# Fitting a minibinder to a sugar epimerase

An arginine on a strand of dTDP-4-dehydrorhamnose 3,5-epimerase from Candidatus Curtissbacteria offered a binder three things: a positive charge, a long side chain to lean on and a backbone to hydrogen-bond with. A 79-residue helical minibinder was modelled against this site. All structures and binding outcomes here were computed, not measured.

Target: MKTRSSQPKFTKANYFSEAKISGVLISKLNYFPSEDGYFIELARLKKDNSIETIPSFKVQQISYSILDKKTIKAWHIHDKQDDLWFIPPDNKVLVGLHDLRKKSPTKGNTQRIVLGNHQSNLLFIPKGVAHGCANFSTLPSTLIYMTSKKFNLKNPDEKRLPWDYFGKDFWKANKG

Starting binder: MMTKKELIEEAAKLAIKLFYFEMGIKDVNVEAIEKSGALSEASGGLMDSQDVQMYRYYASLFSIEELEEWIEELEEKLS

Modelled complex:
Amino acid sequence: MKTRSSQPKFTKANYFSEAKISGVLISKLNYFPSEDGYFIELARLKKDNSIETIPSFKVQQISYSILDKKTIKAWHIHDKQDDLWFIPPDNKVLVGLHDLRKKSPTKGNTQRIVLGNHQSNLLFIPKGVAHGCANFSTLPSTLIYMTSKKFNLKNPDEKRLPWDYFGKDFWKANKG
Amino acid sequence: MMTKKELIEEAAKLAIKLFYFEMGIKDVNVEAIEKSGALSEASGGLMDSQDVQMYRYYASLFSIEELEEWIEELEEKLS
């Protein structure tokens, strides 16, 4: 009886796995609705700038960005900087992650995380993890991000890959 | 003699060129990146006009003397 020949097919889409990336954390924030809107405390800082809910993360810079609809911003990698991201619950942004850390037990893994979308979460992205985001919703999205380093123009801790480095299909929605 | 504004412009331009040079991309046209907007072919899909503006802002935080010294270092690295 002939056995089936097994030839793996690899496309950029087939490289994506739903396996978690070591050290990536999602921390739920408290959401307080009222008649006039809602309130979210993003972070409570200790004297040493560490965040009470993520003590290993010390805030050195806070930035505000707008991600227009149909915009993709990827891929960014930091060798020394950790990132902490927030998307308001009124917005919906797809975050892409790829583990480039040579000694990581999850090296080569990808992860896709939706931020916002009626949830109030902080996303912690460790140094060495490539990251990007895409806004396919109908509204511009706010991104508030905190970093553990200040940007240093003379020696920037930033590397980039083209947005389609893992194929254009990476940013497409899964069939539901 | 360059003004501080001219030094900021030159330093930011050279710093962007160095970023691309270290990625293996030579002779990037910073003016084209700034004019063409987000992730254009001129940028190689890496930087956009917002990045150019940010580099200028950060360069403006240096003194004239720091900018002059840094420009010399950048030119040497790019030569």
């Amino acid at each position: 009886m002939k056995t089936r020949s097994s030839q793996p097919k690899f496309t950029k889409a087939n490289y994506f796995s739903e396996a978690k990336i070591s050290g990536v954390l999602i921390s739920k924030l408290n959401y307080f609705p009222s008649e006039d809107g809602y309130f979210i405390e993003l972070a409570r800082l200790k004297k040493d700038n560490s965040i009470e809910t993520i003590p290993s993360f010390k805030v050195q810079q806070i930035s505000y960005s707008i991600l227009d609809k149909k915009t993709i911003k990827a891929w960014h990698i930091h060798d020394k900087q950790d990132d902490l991201w927030f998307i308001p619950p009124d917005n919906k942004v797809l975050v892409g992650l790829h583990d480039l850390r040579k000694k990581s037990p999850t090296k080569g893994n990808t992860q896709r995380i939706v931020l916002g979308n009626h949830q109030s979460n902080l996303l912690f992205i460790p140094k060495g993890v490539a990251h990007g985001c895409a806004n396919f919703s109908t509204l511009p999205s706010t991104l508030i991000y905190m970093t553990s380093k200040k940007f240093n123009l003379k020696n920037p801790d930033e590397k980039r890959l083209p947005w389609d480095y893992f194929g254009k299909d990476f940013w497409k929605a899964n069939k539901g | 003699m360059m003004t501080k504004k001219e030094l900021i412009e030159e330093a930011a331009k050279l710093a962007i060129k160095l970023f691309y040079f270290e990625m293996g991309i030579k002779d990037v046209n910073v003016e084209a990146i700034e004019k063409s907007g987000a992730l254009s072919e001129a940028s190689g899909g890496l930087m956009d006009s917002q990045d150019v503006q940010m580099y200028r802002y950060y360069a403006s935080l240096f003194s004239i003397e720091e900018l002059e010294e840094w420009i010399e270092e950048l030119e040497e690295k790019l030569s």

Each step modified the best design so far and was compared with it. Substituted residues are always the binder's, and the partners they touched are the target's.

## Around Arg160 and the Phe151–Leu153 patch

The first step put asparagine in place of Phe19, tyrosine in place of Asp48, glutamate in place of Phe62 and tryptophan in place of Glu73. Phe19 had rested on Arg160, Asp48 had formed a salt bridge with target Lys73, and Phe62 had covered Leu153 and Lys154; Glu73 had no steady partner. Predicted affinity fell sharply. No reliable complex emerged, perhaps because packing and charge pairing were removed together.

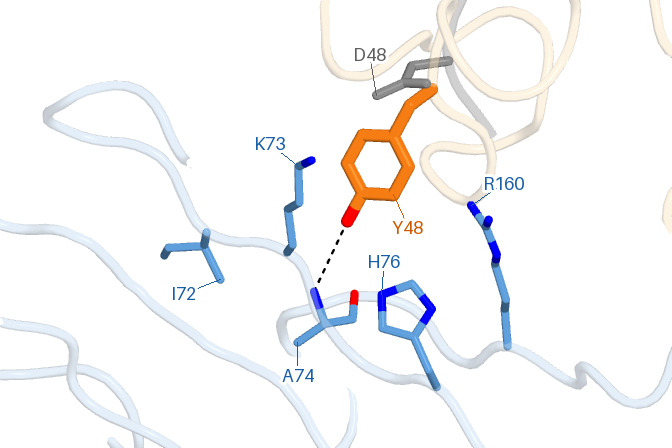
Tyrosine (orange) in place of Asp48 (gray), with target Lys73 and Arg160 (blue). These views use one predicted model apiece and draw its polar contacts as dashes; the text follows the consensus of the predictions, so the two can differ.

Next came tryptophan in place of Met47, alanine in place of Tyr58, and leucine in place of both Ala59 and Phe62. Met47 had grazed Arg160 and Ala59 Leu153, while Tyr58 had hydrogen-bonded to target Gln61 and lain against Phe151 and Leu153. Predicted affinity hardly moved, and the variant was set aside. New packing, including Trp47 on Pro156, may have offset the lost tyrosine contacts.

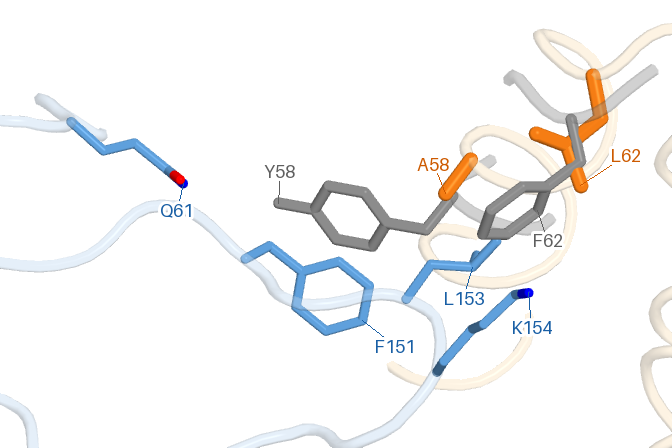
Alanine in place of Tyr58 and leucine in place of Phe62, with target Gln61, Phe151, Leu153 and Lys154.

Histidine in place of Tyr55 changed a third-helix residue that sat on Phe151 and Leu153. The variant was a poorer predicted binder and could not be placed reliably. A smaller, more polar ring probably suited this hydrophobic patch less well.

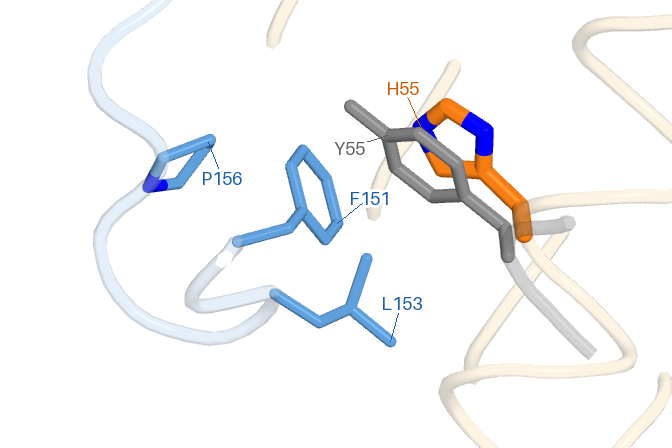
Histidine in place of Tyr55, with target Phe151, Leu153 and Pro156.

Binder loop residue Leu46 hydrogen-bonded through its backbone to Arg160 and nestled against Arg160, Leu161 and Pro162. Methionine in its place came with leucine in place of Met47, phenylalanine in place of Tyr55 and tryptophan in place of Tyr58. The combination underperformed badly in silico, leaving no dependable structure to show why.

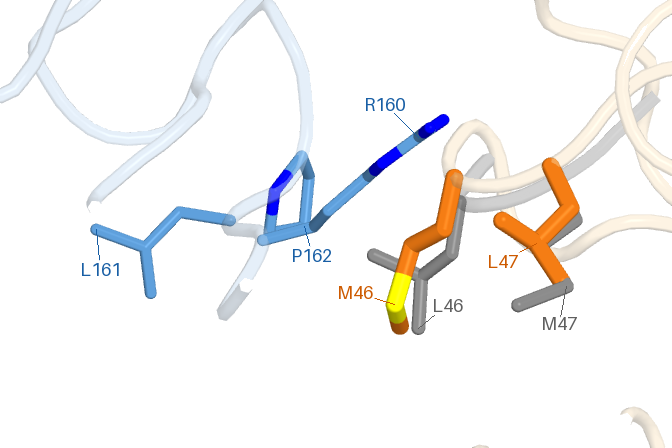
Methionine in place of Leu46 and leucine in place of Met47, with target Arg160, Leu161 and Pro162.

Another step put tryptophan in place of Phe19, arginine in place of Tyr58, and proline in place of both Asp48 and Asp51, the latter Arg160's salt-bridge partner. The design was predicted to bind far more weakly. Its placement was uncertain, but proline cannot form either salt bridge and may have distorted the third helix.

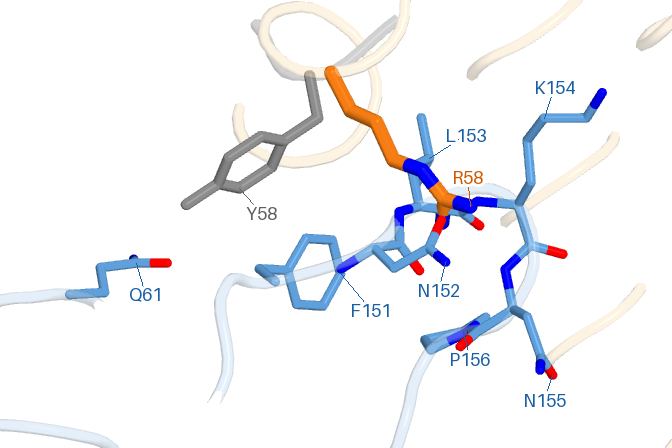
Arginine in place of Tyr58, overlaid on the earlier pose, with target Gln61, Phe151 and Leu153.

## The outlying helix surfaces

Asparagine in place of Lys35 altered a second-helix position with no lasting target contact. Predicted affinity was essentially unchanged, probably because asparagine found no partner either. Lys35 stayed.

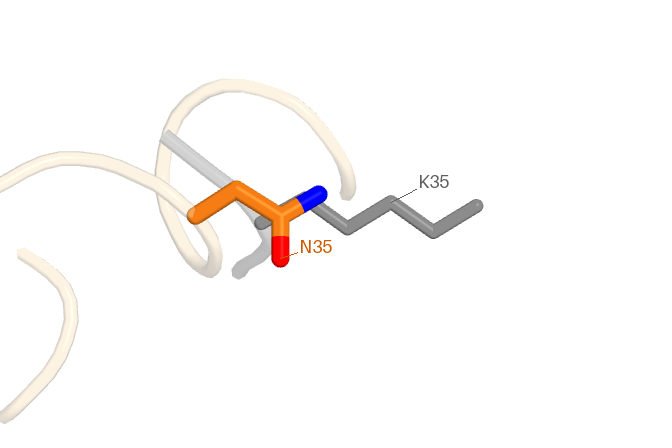
Asparagine in place of Lys35, with no target residue nearby.

Lysine in place of the binder's Glu73 reversed a fourth-helix charge that had no steady target partner. The variant performed about equally in silico and was not kept. The lysine also stayed free, suggesting that charge mattered little here.

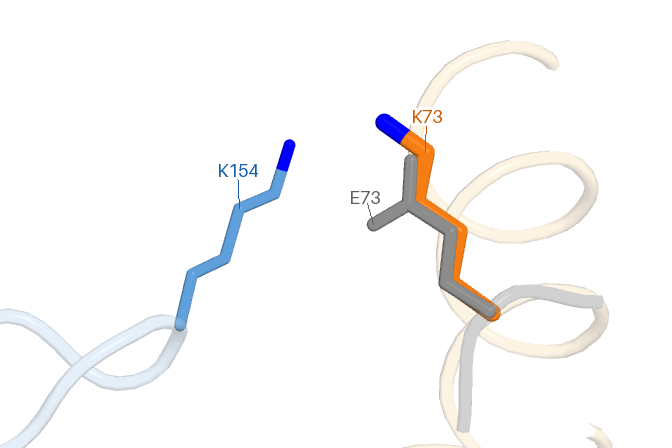
Lysine in place of Glu73, with target Lys154.

## Along Arg160 to Trp163

Methionine in place of Leu46, the residue against Arg160, Leu161 and Pro162, was then tried alone. Predicted affinity rose greatly, making this the best design so far. Met46 kept the same partners, and binder Met54 settled onto Phe151. The flexible, unbranched chain may have fitted better, a benefit evidently masked by its companions in the earlier combination.

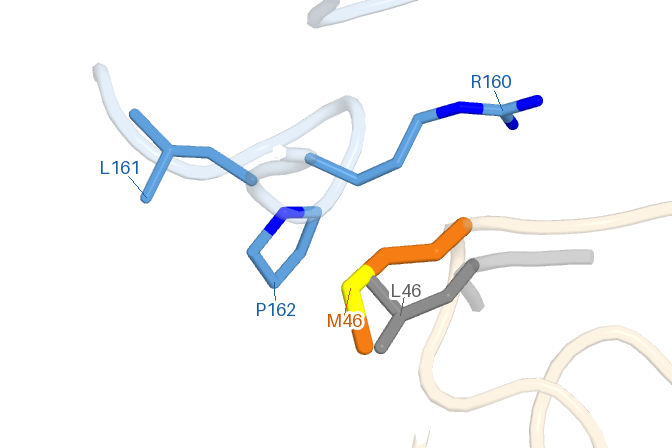
Methionine in place of Leu46, with target Arg160, Leu161 and Pro162.

Onto this design went tyrosine in place of Phe19, asparagine in place of Asp48, methionine in place of Gln50 and valine in place of Ala59. Gln50 had only brushed target Ser65, Ile66 and Lys73. The result was a much poorer predicted binder, with no trustworthy pose. Neutralizing Asp48, the partner of target Lys73, may have contributed.

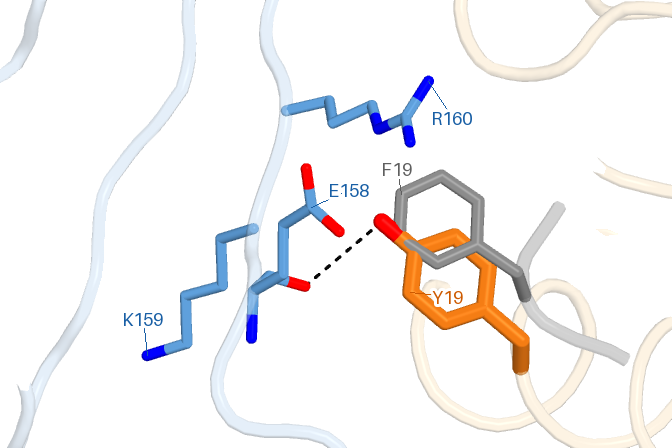
Tyrosine in place of Phe19, with target Glu158, Lys159 and Arg160.

The binder's Gly45 shared a backbone-to-backbone hydrogen bond with Trp163. Lysine in place of both Gly45 and Met54 was combined with serine in place of Met46 and glutamate in place of Tyr58. Predicted affinity fell steeply. The binder shifted, position 45 lost its bond, and Ser46 held Arg160 only through its backbone, probably being too short to pack.

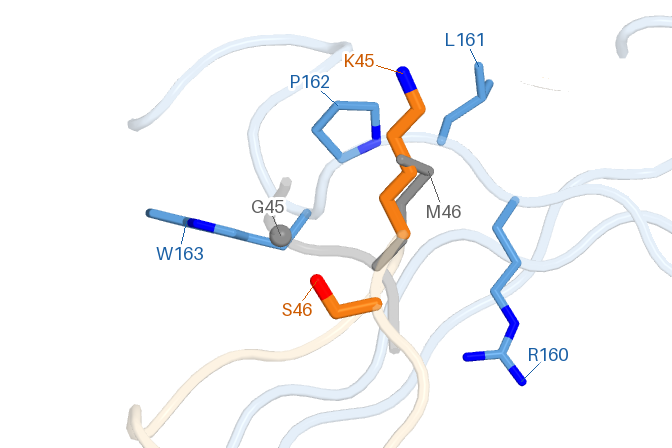
Serine in place of Met46 and lysine in place of Gly45, with target Arg160 through Trp163.

Histidine in place of Phe19, leucine in place of both Met54 and Ala59, and valine in place of Phe62 changed residues touching Arg160, Phe151, Leu153 and Lys154. Together they were expected to reduce affinity greatly. Leu59 gained packing on Leu153, but that apparently could not compensate as Leu54 and Val62 disengaged and His19 merely skimmed Glu158 and Arg160.

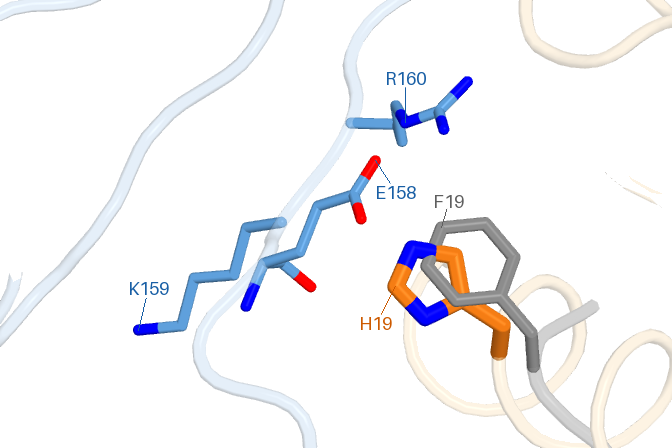
Histidine in place of Phe19, with target Glu158, Lys159 and Arg160.

## The Leu153–Lys154 edge and the binder's loops

The next step put tyrosine in place of Leu18, histidine in place of Gly44, methionine in place of Phe62 and phenylalanine in place of Trp70. Both old aromatics had lain on Leu153 and Lys154, Gly44 had grazed Pro162, and Leu18 had no steady partner. The variant was predicted to bind more tightly, and all four substitutions were carried forward. Phe70 kept both partners, Met62 kept Lys154, and binder Tyr55 regained packing on Phe151. No single substitution could be credited.

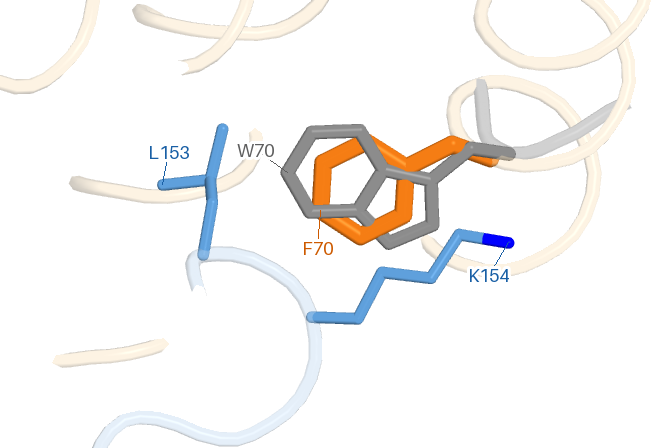
Phenylalanine in place of Trp70, with target Leu153 and Lys154.

Valine in place of Ala15, which had lightly touched Leu153, came with tryptophan in place of Gly45 and glutamate in place of both Asp51 and Phe70. This design underperformed heavily in silico. Glu51 preserved the salt bridge and Val15 added packing, but Glu70 lost Leu153. Trp45 lay on Leu161 and Pro162, possibly crowding binder Met46, which no longer packed against Arg160 or Leu161.

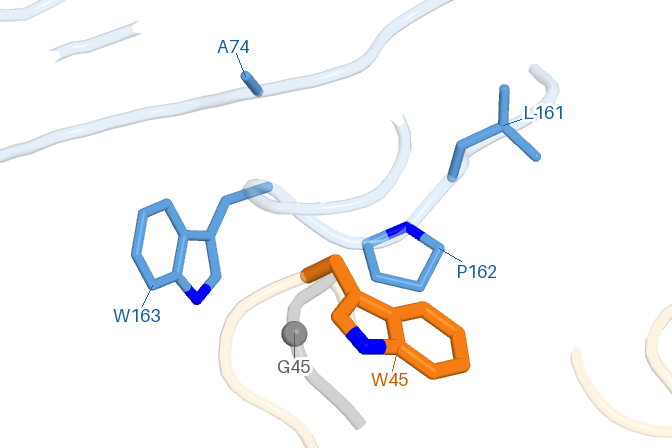
Tryptophan in place of Gly45, with target Leu161, Pro162 and Trp163.

Aspartate in place of Asn29 added a charge to a loop position without steady target contact. Predicted affinity fell sharply. Asp29 found no partner, yet binder Met46 lost Leu161 and Pro162. The contacts did not explain this indirect effect.

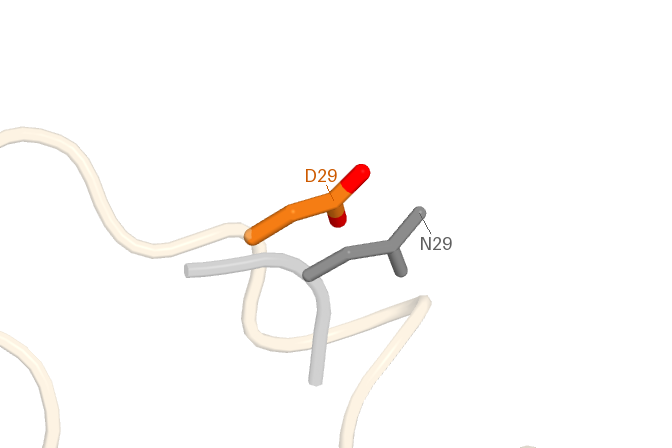
Aspartate in place of Asn29, with no target residue nearby.

Valine in place of Phe70 shortened the side chain resting on Leu153 and Lys154. The variant was predicted to bind much more weakly. Val70 retained only Lys154, while binder Tyr58 lost Leu153 and Met46 lost Leu161, despite new first-helix contacts. Spanning both target residues probably required a large hydrophobic side chain.

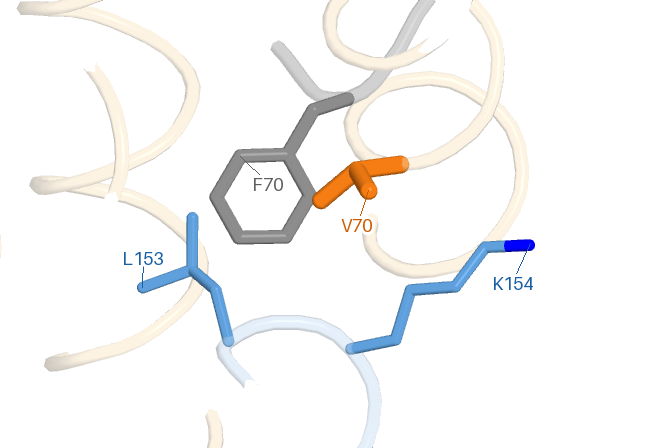
Valine in place of Phe70, with target Leu153 and Lys154.

## From target Lys73 across to Phe151

Glutamate in place of both Met23 and Asp48 accompanied glutamine in place of Met46 and threonine in place of Gln50. Both methionines had touched Arg160, Met23 only faintly, and the other two had faced target Lys73. This was a far poorer predicted binder. The pose moved, Gln46 disengaged and binder Gly45 lost Trp163. Thr50 hydrogen-bonded to target Lys73, but the salt bridge there vanished. Polar glutamine may have been ill suited to Leu161 and Pro162.

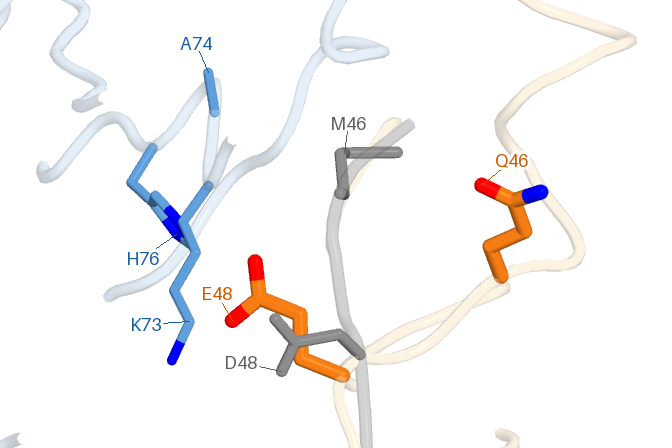
Glutamine in place of Met46 and glutamate in place of Asp48, with the old binder overlaid on the new pose beside target Lys73, Ala74 and His76.

Glutamate in place of Ala42 changed a loop residue with no regular partner. Predicted affinity held about level, presumably because glutamate also stayed clear of the target. Ala42 was retained.

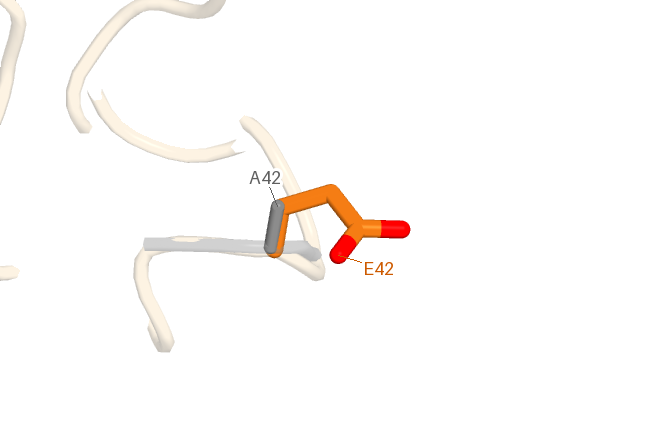
Glutamate in place of Ala42, with no target residue nearby.

Aspartate in place of Phe19, isoleucine in place of Gly45 and phenylalanine in place of Tyr55 altered contacts with Arg160, Trp163 and the Phe151–Leu153 patch, respectively. With them came valine in place of Met54, by then without a steady partner. The set was expected to reduce affinity severely. No credible complex formed in the model, so the cause remained unresolved.

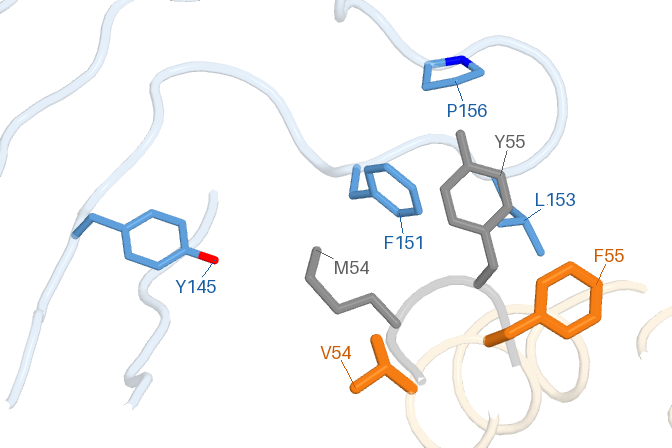
Phenylalanine in place of Tyr55 and valine in place of Met54, with target Phe151 and Leu153.

## The whole interface

The best design overall carried Tyr18, His44, Met46, Met62 and Phe70. It was a far better predicted binder than the start, with a confidently modelled interface.

Final binder: MMTKKELIEEAAKLAIKYFYFEMGIKDVNVEAIEKSGALSEASHGMMDSQDVQMYRYYASLMSIEELEEFIEELEEKLS

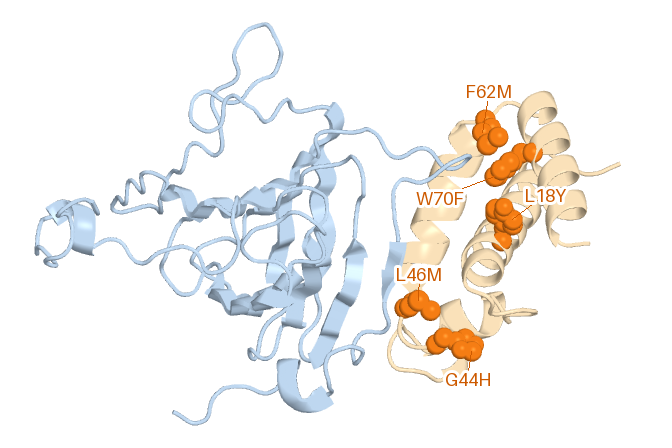
The final complex, with the target pale blue, the binder pale orange and side chains that differ from the start as orange spheres.

The predictions favored methionine at binder position 46, against target Arg160, Leu161 and Pro162. They also preferred tyrosine to histidine at 55, on Phe151 and Leu153, and an aromatic ring at 70, across Leu153 and Lys154. Single substitutions supported each of these preferences.

Other features were retained without being tested alone. Binder Asp48 and Asp51 paired with target Lys73 and Arg160, Phe19 leaned on Arg160, and Tyr58 joined the hydrophobic patch while bonding to target Gln61. Binder Gly45 bonded to the backbone of Trp163, and Leu39 covered target Ile72 and Trp163.

The predictions argued against a small side chain at 70 and aspartate at 29. With less certainty, since these came in combinations, they also disfavored polar residues at 19 or 46, bulk at 45, and replacing Asp48 or Asp51.